Fitting a Minibinder to a Coprinopsis DUF636 Protein

A surface that mixes aromatic and aliphatic side chains with charged ones poses two chemical problems at once. A binder must shield the nonpolar groups from water, yet give a partner to any charge or hydrogen-bonding group that it buries. The target here, a DUF636 domain-containing protein from Coprinopsis, presents such a surface to a helical binder of 65 residues. Every structure and every statement about binding below comes from computational prediction, not from measurement.

Target sequence: MATKTYDGNCLCGGVAWQIQGEPFTYVICHCVNCKKSGGGPFQANAFFKPQNVNVIKGKDLVKDYVDGDTKSGNAITRSFCSNCGSSLFISPAAGGITIVHSANIKGSEAWVPRKEFFGHDKCNWLGEIKFQPKKVAIVGML

Starting binder sequence: GNPFSISDAEVDRMFANLPPEDAARLRAELIEEVRELAREVSSPRLFAILKNLLKMEFLMEGQHR

The predicted pose of the binder on its target:
């Protein structure tokens, strides 16, 4: 069967991309650096193979911040729009993943995350987030 | 070995650079999730693909702060 294509863009529309298929996993991250980068109480991170995410407009507006402040010491790259500041992508130094912030993807409101990272850093006023059952989450998103 | 598994050596390499408490927690979680995956997937090739995706997810969790 043909895979579905999803469109995404930054706040100003200057950066746009197309995604082939659903994310292979989708998680809510409560770490301090994701909260700072996204400007909210958590960040909703959809994981894709890099070849499935294609920037089709505004590549020259995409700026990278190399974030070395990690528990492992291995850097991750946080990409954002230089015009509007939208947080767009996260990529590990080792490659193999492109994370796209789901708020920037049309249709992502239908996706249900499978787990949360750094639950200990979750803001105390947040209620329980509903997740996919763990035993089927990865398989269900493929 | 069992193609529907993850070895202790493999897991230890994944989390070698993390603080011991974080490594121990992620190790236990990953081993359990790999066991769940093994119960749902009958193809060794598909299992290997999905296990690698799961490992990549856990490596990202270990990198965030």
């Amino acid at each position: 069967m043909a895979t579905k294509t999803y469109d995404g863009n930054c706040l100003c529309g200057g950066v746009a991309w197309q995604i082939q298929g659903e994310p292979f996993t989708y998680v809510i991250c409560h770490c301090v650096n994701c909260k700072k980068s996204g400007g909210g109480p958590f960040q909703a991170n959809a994981f894709f193979k890099p070849q499935n995410v294609n920037v089709i407009k505004g590549k020259d507006l995409v700026k990278d911040y190399v974030d070395g402040d990690t528990k492992s010491g291995n850097a991750i790259t946080r990409s954002f729009c230089s015009n509007c500041g939208s947080s767009l992508f996260i990529s590990p130094a080792a490659g193999g993943i492109t994370i796209v912030h789901s708020a920037n993807i049309k249709g992502s409101e239908a996706w249900v995350p499978r787990k949360e990272f750094f639950g200990h850093d979750k803001c105390n006023w947040l209620g329980e987030i509903k997740f996919q059952p763990k035993k089927v989450a990865i398989v269900g998103m493929l | 070995g069992n193609p529907f598994s993850i070895s202790d050596a493999e897991v230890d390499r994944m989390f070698a650079n993390l603080p011991p408490e974080d490594a121990a927690r992620l190790r236990a979680e990953l081993i359990e999730e790999v066991r769940e995956l093994a119960r749902e997937v009958s193809s060794p090739r598909l299992f290997a693909i999905l296990k690698n995706l799961l490992k990549m997810e856990f490596l990202m969790e270990g990198q965030h702060r």

The binder's third helix and tail run along the site, assisted by its second helix and the preceding loop. Mutations are always in the binder, and each design is made from and compared with the parent sequence, the best found up to that point.

The first design combines Glu40 to Tyr, Leu54 to Trp, Phe58 to Glu and Met60 to Gln. Glu40, in the second helix, and Phe58, in the third, only graze the target. Also in the third helix, Leu54 rests on target Ile138, and Met60 lies among target Phe47, Pro92, Ile97 and Ile99. Predicted binding is far weaker, with no reliable model of the complex, and the parent stays. A polar amide in a nonpolar hollow or an oversized tryptophan could be responsible, but the effects cannot be separated.

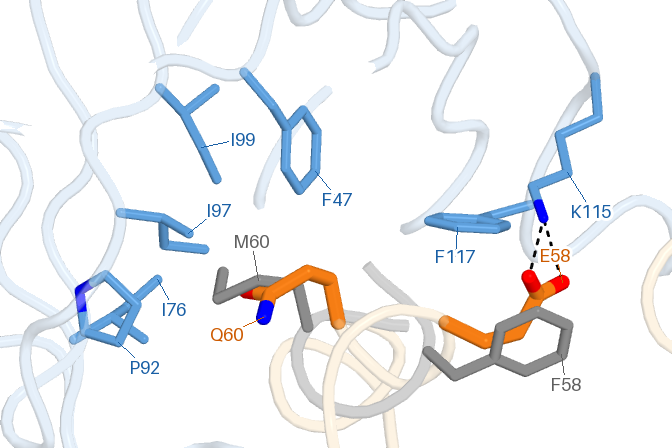
Met60 to Gln and Phe58 to Glu near target Phe47, Ile97, Ile99 and Lys115, with old side chains gray, new ones orange and target residues blue. Each close-up shows one of several predicted models, with close polar atoms joined by dashes; some don't hold up in repeat predictions, and the text doesn't count them.

The next mutation is His64 to Met, in the tail, where histidine contacts target Cys29, Cys31 and Phe118. Predicted binding improves, and this design becomes the parent. Methionine keeps those neighbors and reaches Cys34, while binder Arg65 gains a backbone hydrogen bond to target Asn33. A flexible, unbranched chain probably fits this recess better than a ring.

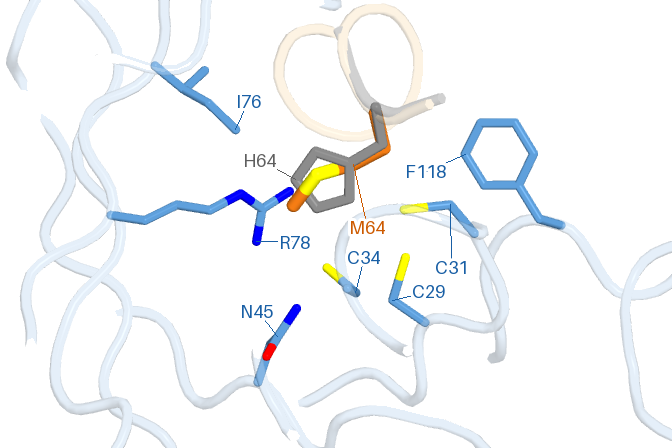
His64 to Met beside target Cys29, Cys31, Cys34 and Phe118.

Gln63 to His alters the end of the third helix, where glutamine hydrogen-bonds to target Ser72 and, backbone to backbone, to Lys71. Predicted binding is essentially unchanged, so glutamine stays. Histidine keeps the Ser72 bond and lies against Asn74 and Ile76, but the backbone bond to Lys71 goes, apparently an even trade.

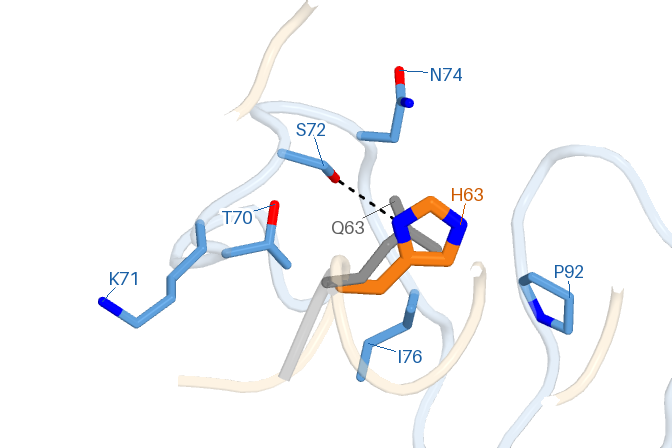
Gln63 to His with target Lys71, Ser72, Asn74 and Ile76.

Glu40 to Leu removes an acid that leans on target Lys135. The change makes little difference to predicted binding and is not kept. Leucine retains Lys135 and adds Ile138, which binder Glu36 and Leu37 now touch too. Additional nonpolar contact evidently does not guarantee a gain.

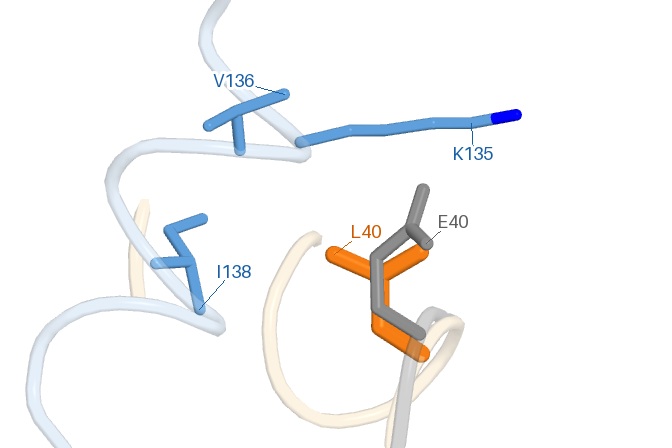
Glu40 to Leu near target Lys135 and Ile138.

Met60 to Ile replaces a side chain that, in this parent, contacts target Phe47, Ile76, Pro92 and Ile99. Predicted binding is weaker, and methionine stays. Isoleucine keeps Phe47 and Pro92 and meets Ile97, but loses Ile76 and Ile99; binder Gln63 also loses its bond to target Ser72. The hollow seems to need methionine's reach as well as its nonpolar character.

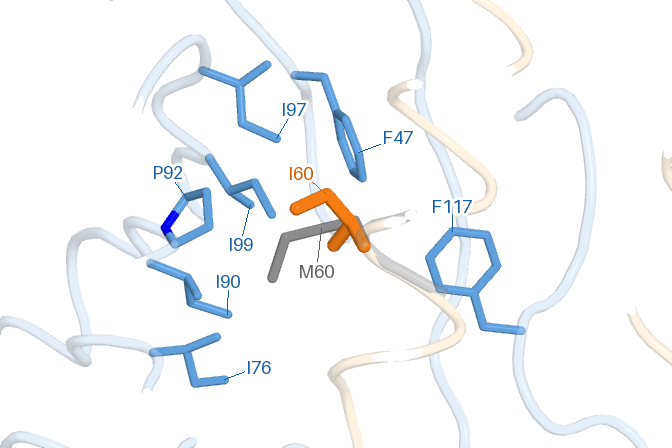
Met60 to Ile among target Phe47, Ile76, Pro92, Ile97 and Ile99.

Asn2 to Ser changes a residue near the amino terminus with no persistent target contact. Predicted binding holds about level, and the parent stands. Serine makes no lasting contact either, as expected for a small polar substitution away from the site.

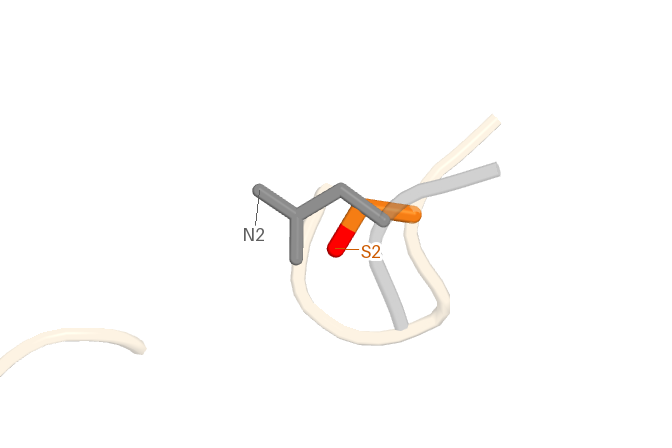
Asn2 to Ser, with no target residue near enough to draw.

Leu54 to Ile rearranges the side chain resting on target Ile138. This design has weaker predicted binding and is set aside. Isoleucine still meets Ile138, but hydrogen bonds from binder Gln63 to target Ser72 and from binder Arg65 to target Asn33 disappear. Branching at the beta carbon, next to the backbone, may shift how the helix sits.

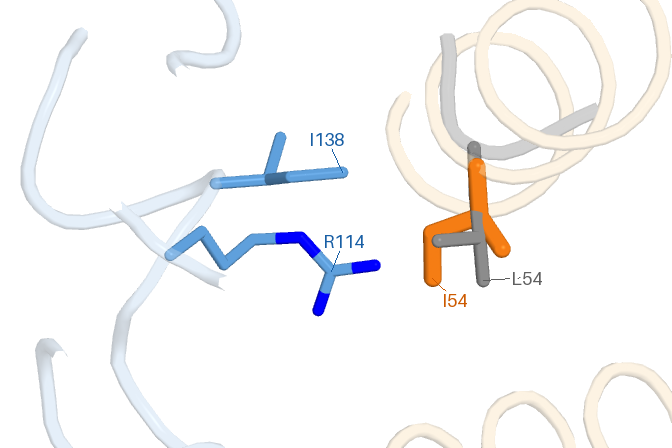
Leu54 to Ile near target Arg114 and Ile138.

Phe58 to Glu, now alone, replaces a ring that just brushes target Arg114 and Lys115. Predicted binding is reduced, so phenylalanine remains. Glutamate forms a salt bridge with Lys115, but binder Leu18 loses contact with target Lys71 and Ser72, and binder Pro19 with Lys71. The ring may help hold the binder in shape, a role that a new ion pair would not replace.

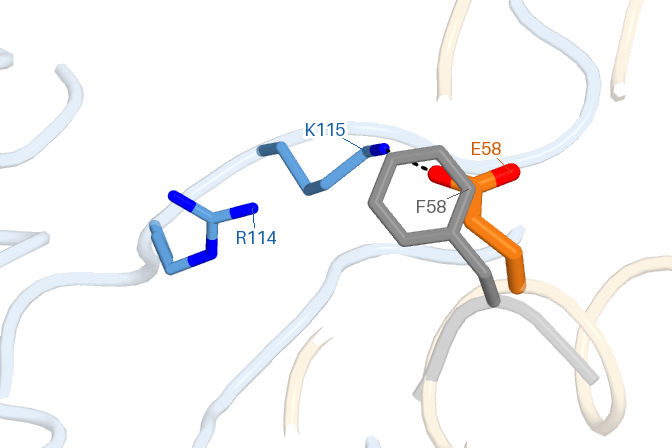
Phe58 to Glu beside target Arg114 and Lys115.

Met64 to Glu puts a charge where methionine meets target Cys29, Cys31, Cys34 and Phe118. Predicted binding stays about the same, and methionine is retained. Glutamate gives up Cys34, keeps the other neighbors and forms a salt bridge with target Arg78. It too is flexible and unbranched, and the arginine plausibly offsets the cost of taking its charge out of water.

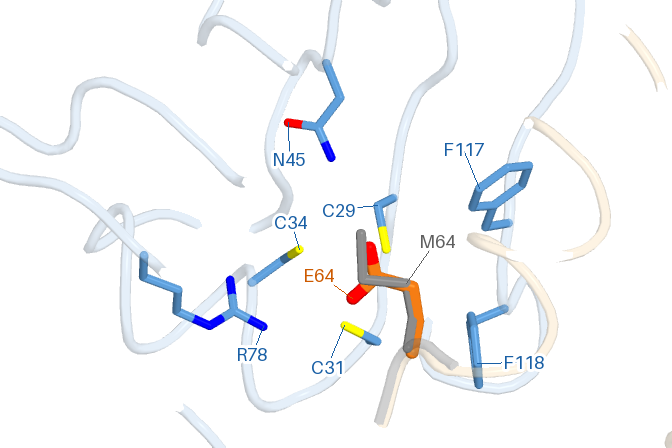
Met64 to Glu with target Cys29, Cys31, Cys34, Arg78 and Phe118.

Another design joins Glu33 to Leu, Met56 to Trp, Gln63 to Arg and Met64 to Pro. Glu33, in the second helix, pairs with target Arg114 and Lys115, and Met56, in the third, covers target Gly96 and Ile97. Gln63 bonds to the target's Lys71–Ser72 loop, and Met64 fills the cysteine recess. Predicted binding falls sharply, no dependable arrangement emerges, and the design is discarded. Lost salt bridges, added bulk and proline's constrained backbone are all possible causes.

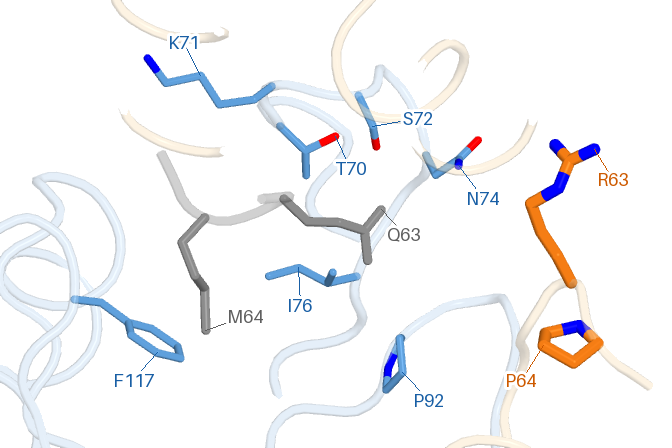
Met64 to Pro and Gln63 to Arg, laid onto the parent's pose near target Lys71, Ser72, Ile76 and Phe117.

Glu57 to Asp shortens a third-helix side chain that hydrogen-bonds to target Thr25, lies against Phe117 and forms salt bridges with Arg114 and Lys115. Predicted binding is far weaker, and glutamate stays. The complex cannot be modelled with confidence. Since the charge is the same, the likely problem is reach: one methylene less may leave the carboxylate short of its partners. Aspartate is also less favorable in a helix.

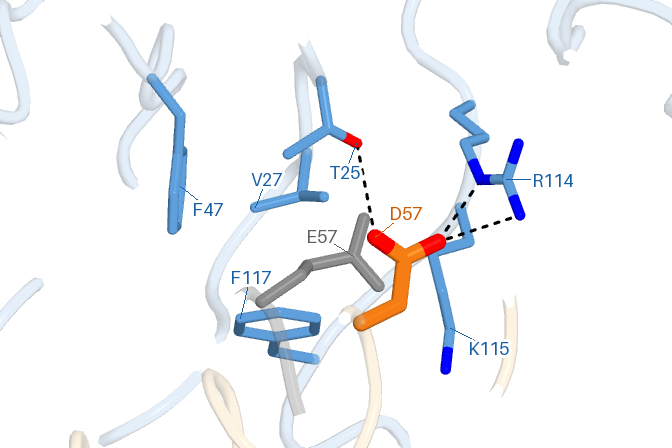
Glu57 to Asp among target Thr25, Arg114, Lys115 and Phe117.

Asn17 to Lys, Glu40 to Val, Met56 to Leu and Glu57 to Asp come together next. Asn17, in a loop, skims target Lys71 and Ser72; Glu40 touches target Lys135, Met56 covers target Gly96 and Ile97, and Glu57 holds its polar network. Again predicted binding is greatly reduced, with no trustworthy placement, and the parent stands. Asp57 alone has this effect, so little can be learned about its companions.

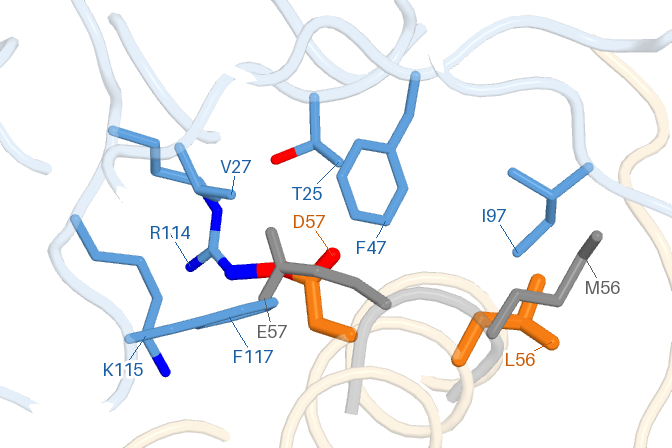
Glu57 to Asp and Met56 to Leu near target Thr25, Ile97, Arg114 and Lys115.

The following design carries Glu40 to Leu, Leu50 to Ala, Met56 to Leu and Gln63 to His. Leu50, in the third helix, makes only glancing contact with target Ile138 and Val139; the others meet target Lys135, Gly96 and Ile97, and the Lys71–Ser72 loop, respectively. Predicted binding is stronger, and all four mutations enter the parent sequence. Leu40 adds target Ile138, Ala50 meets Leu142, Leu56 keeps methionine's contacts, and His63 holds Ser72 while touching Asn74 and Ile76. Binder Leu53 gains target Lys49 and Met141. The smaller alanine may let the helices settle closer, but no mutation can be credited individually, and Leu40 and His63 are each neutral alone.

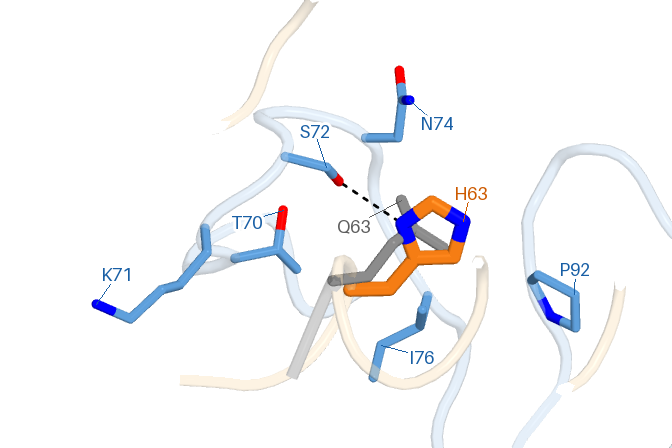
Gln63 to His, one mutation of this design, beside target Ser72, Asn74 and Ile76.

Leu54 to Val trims a residue that now lies against target Met141. The result is weaker predicted binding, and leucine stays. Valine still touches Met141, but binder Leu53 loses target Lys49. Together with the isoleucine result, this suggests that beta branching suits this helical position poorly.

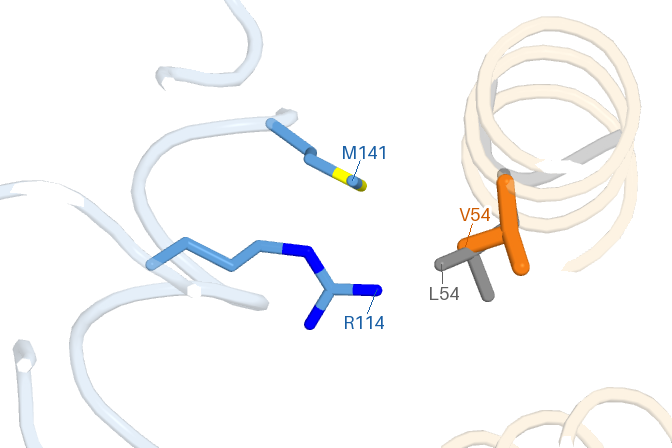
Leu54 to Val near target Arg114 and Met141.

Asp22 to Tyr, Glu36 to Tyr, Glu57 to Leu and Glu61 to Ile remove four acids. In the second helix, Asp22 pairs with target Lys71 and Glu36 touches Ile138. In the third, Glu57 bonds to target Thr25, Arg114 and Lys115, and Glu61 lies on Phe117 and Phe118. Predicted binding drops steeply, and none is kept. Tyr22 moves to target Phe118 and His120, Tyr36 meets Lys134, Lys135 and Val136, and Ile61 keeps its aromatic neighbors. Leu57 still touches Thr25, Phe47 and Phe117 but cannot make the polar bonds. Their loss, with that of the Lys71 pairing, is a plausible cause, though not an isolated one.

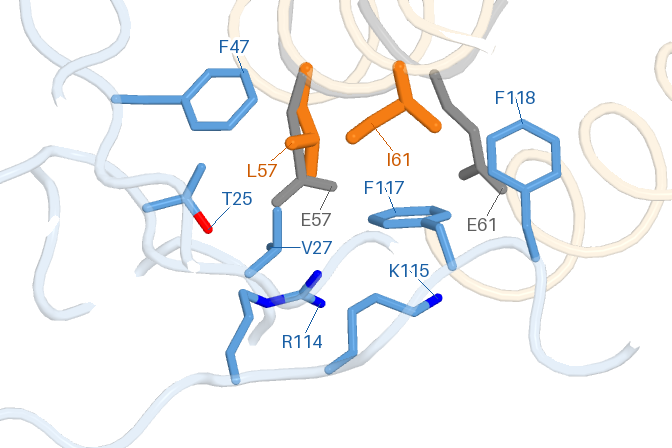
Glu57 to Leu and Glu61 to Ile near target Thr25, Arg114, Lys115, Phe117 and Phe118.

Arg65 to Glu reverses the charge of the terminal residue, which forms a salt bridge with target Asp69 and backbone hydrogen bonds with Val32 and Asn33. Predicted binding weakens, so arginine is retained. Glutamate abandons those partners, pairs with target Lys71 and comes close to the like-charged Asp121. Repulsion and lost anchoring probably outweigh the new bridge.

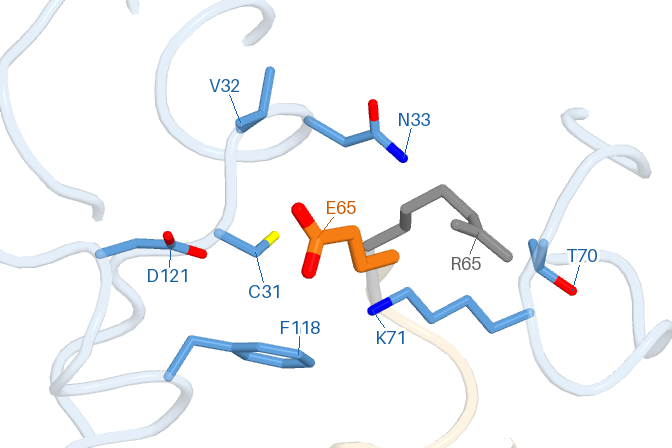
Arg65 to Glu with target Val32, Asn33, Lys71 and Asp121.

Ile49 to Glu changes a third-helix residue that has no sustained target contact. Predicted binding is improved, and this design becomes the parent. Glutamate makes no such contact either, although binder Val41 gains target Leu142 and binder Ala50 shifts from Leu142 to Met141. The contacts do not clearly explain the gain.

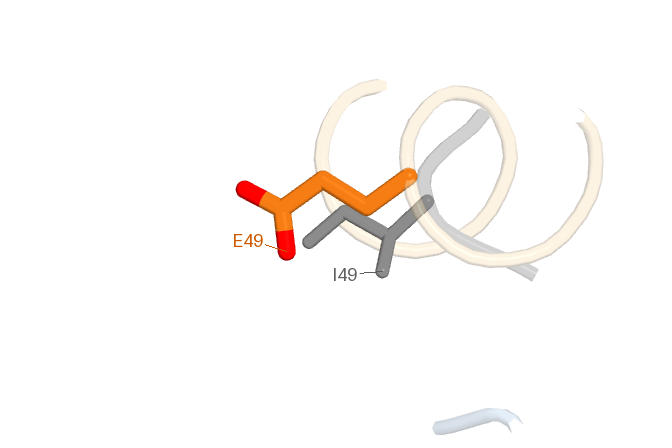
Ile49 to Glu, with no target residue within drawing range.

Glu36 to Tyr, on its own, replaces a side chain touching target Ile138. Predicted binding scarcely moves, and glutamate stays. Tyrosine keeps Ile138 and spreads onto Lys134 and Lys135, so this edge of the site appears to tolerate a ring without rewarding it.

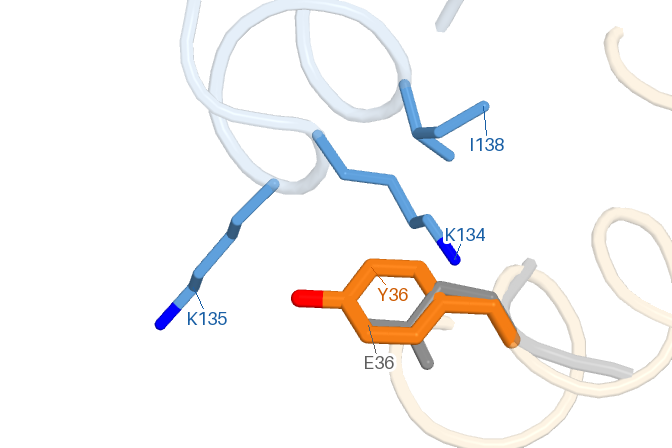
Glu36 to Tyr beside target Lys134, Lys135 and Ile138.

The best design overall carries Glu40 to Leu, Ile49 to Glu, Leu50 to Ala, Met56 to Leu, Gln63 to His and His64 to Met. Its predicted binding is far stronger than that of the starting binder, and its interface is modelled with confidence.

Final binder sequence: GNPFSISDAEVDRMFANLPPEDAARLRAELIEEVRELARLVSSPRLFAEAKNLLKLEFLMEGHMR

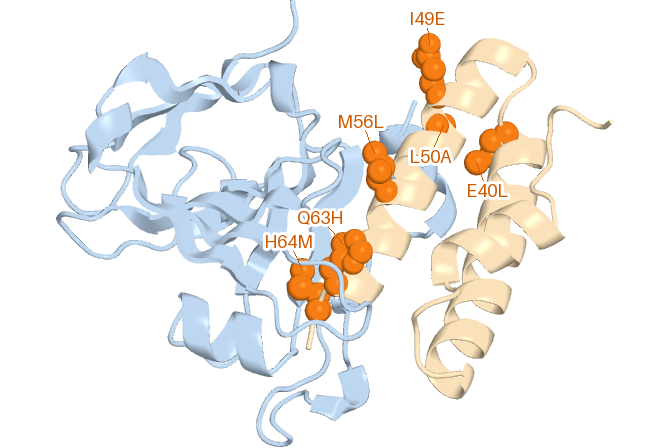
The final complex, with the target pale blue, the binder pale orange and side chains that differ from the start as orange spheres.

For this target, the predictions favor an interface built on the binder's third helix and tail. Position 57 calls for glutamate, long enough to join target Thr25, Arg114 and Lys115. Position 60 calls for a long nonpolar chain, methionine, against target Phe47, Ile76, Pro92 and Ile99. Position 64 suits a flexible chain at the target's cysteines, either methionine or a glutamate paired with Arg78. Arginine at 65 complements target Asp69, and glutamine or histidine at 63 bonds to target Ser72. Leucine is preferred at 54 and phenylalanine at 58, as are Ala50 and Leu56 in combination with Leu40 and His63, and glutamate at the noncontacting position 49. The predictions weigh against shortening Glu57, beta branching at 54 or 60, an acid at 58 or 65, and stripping several acids from the interface at once.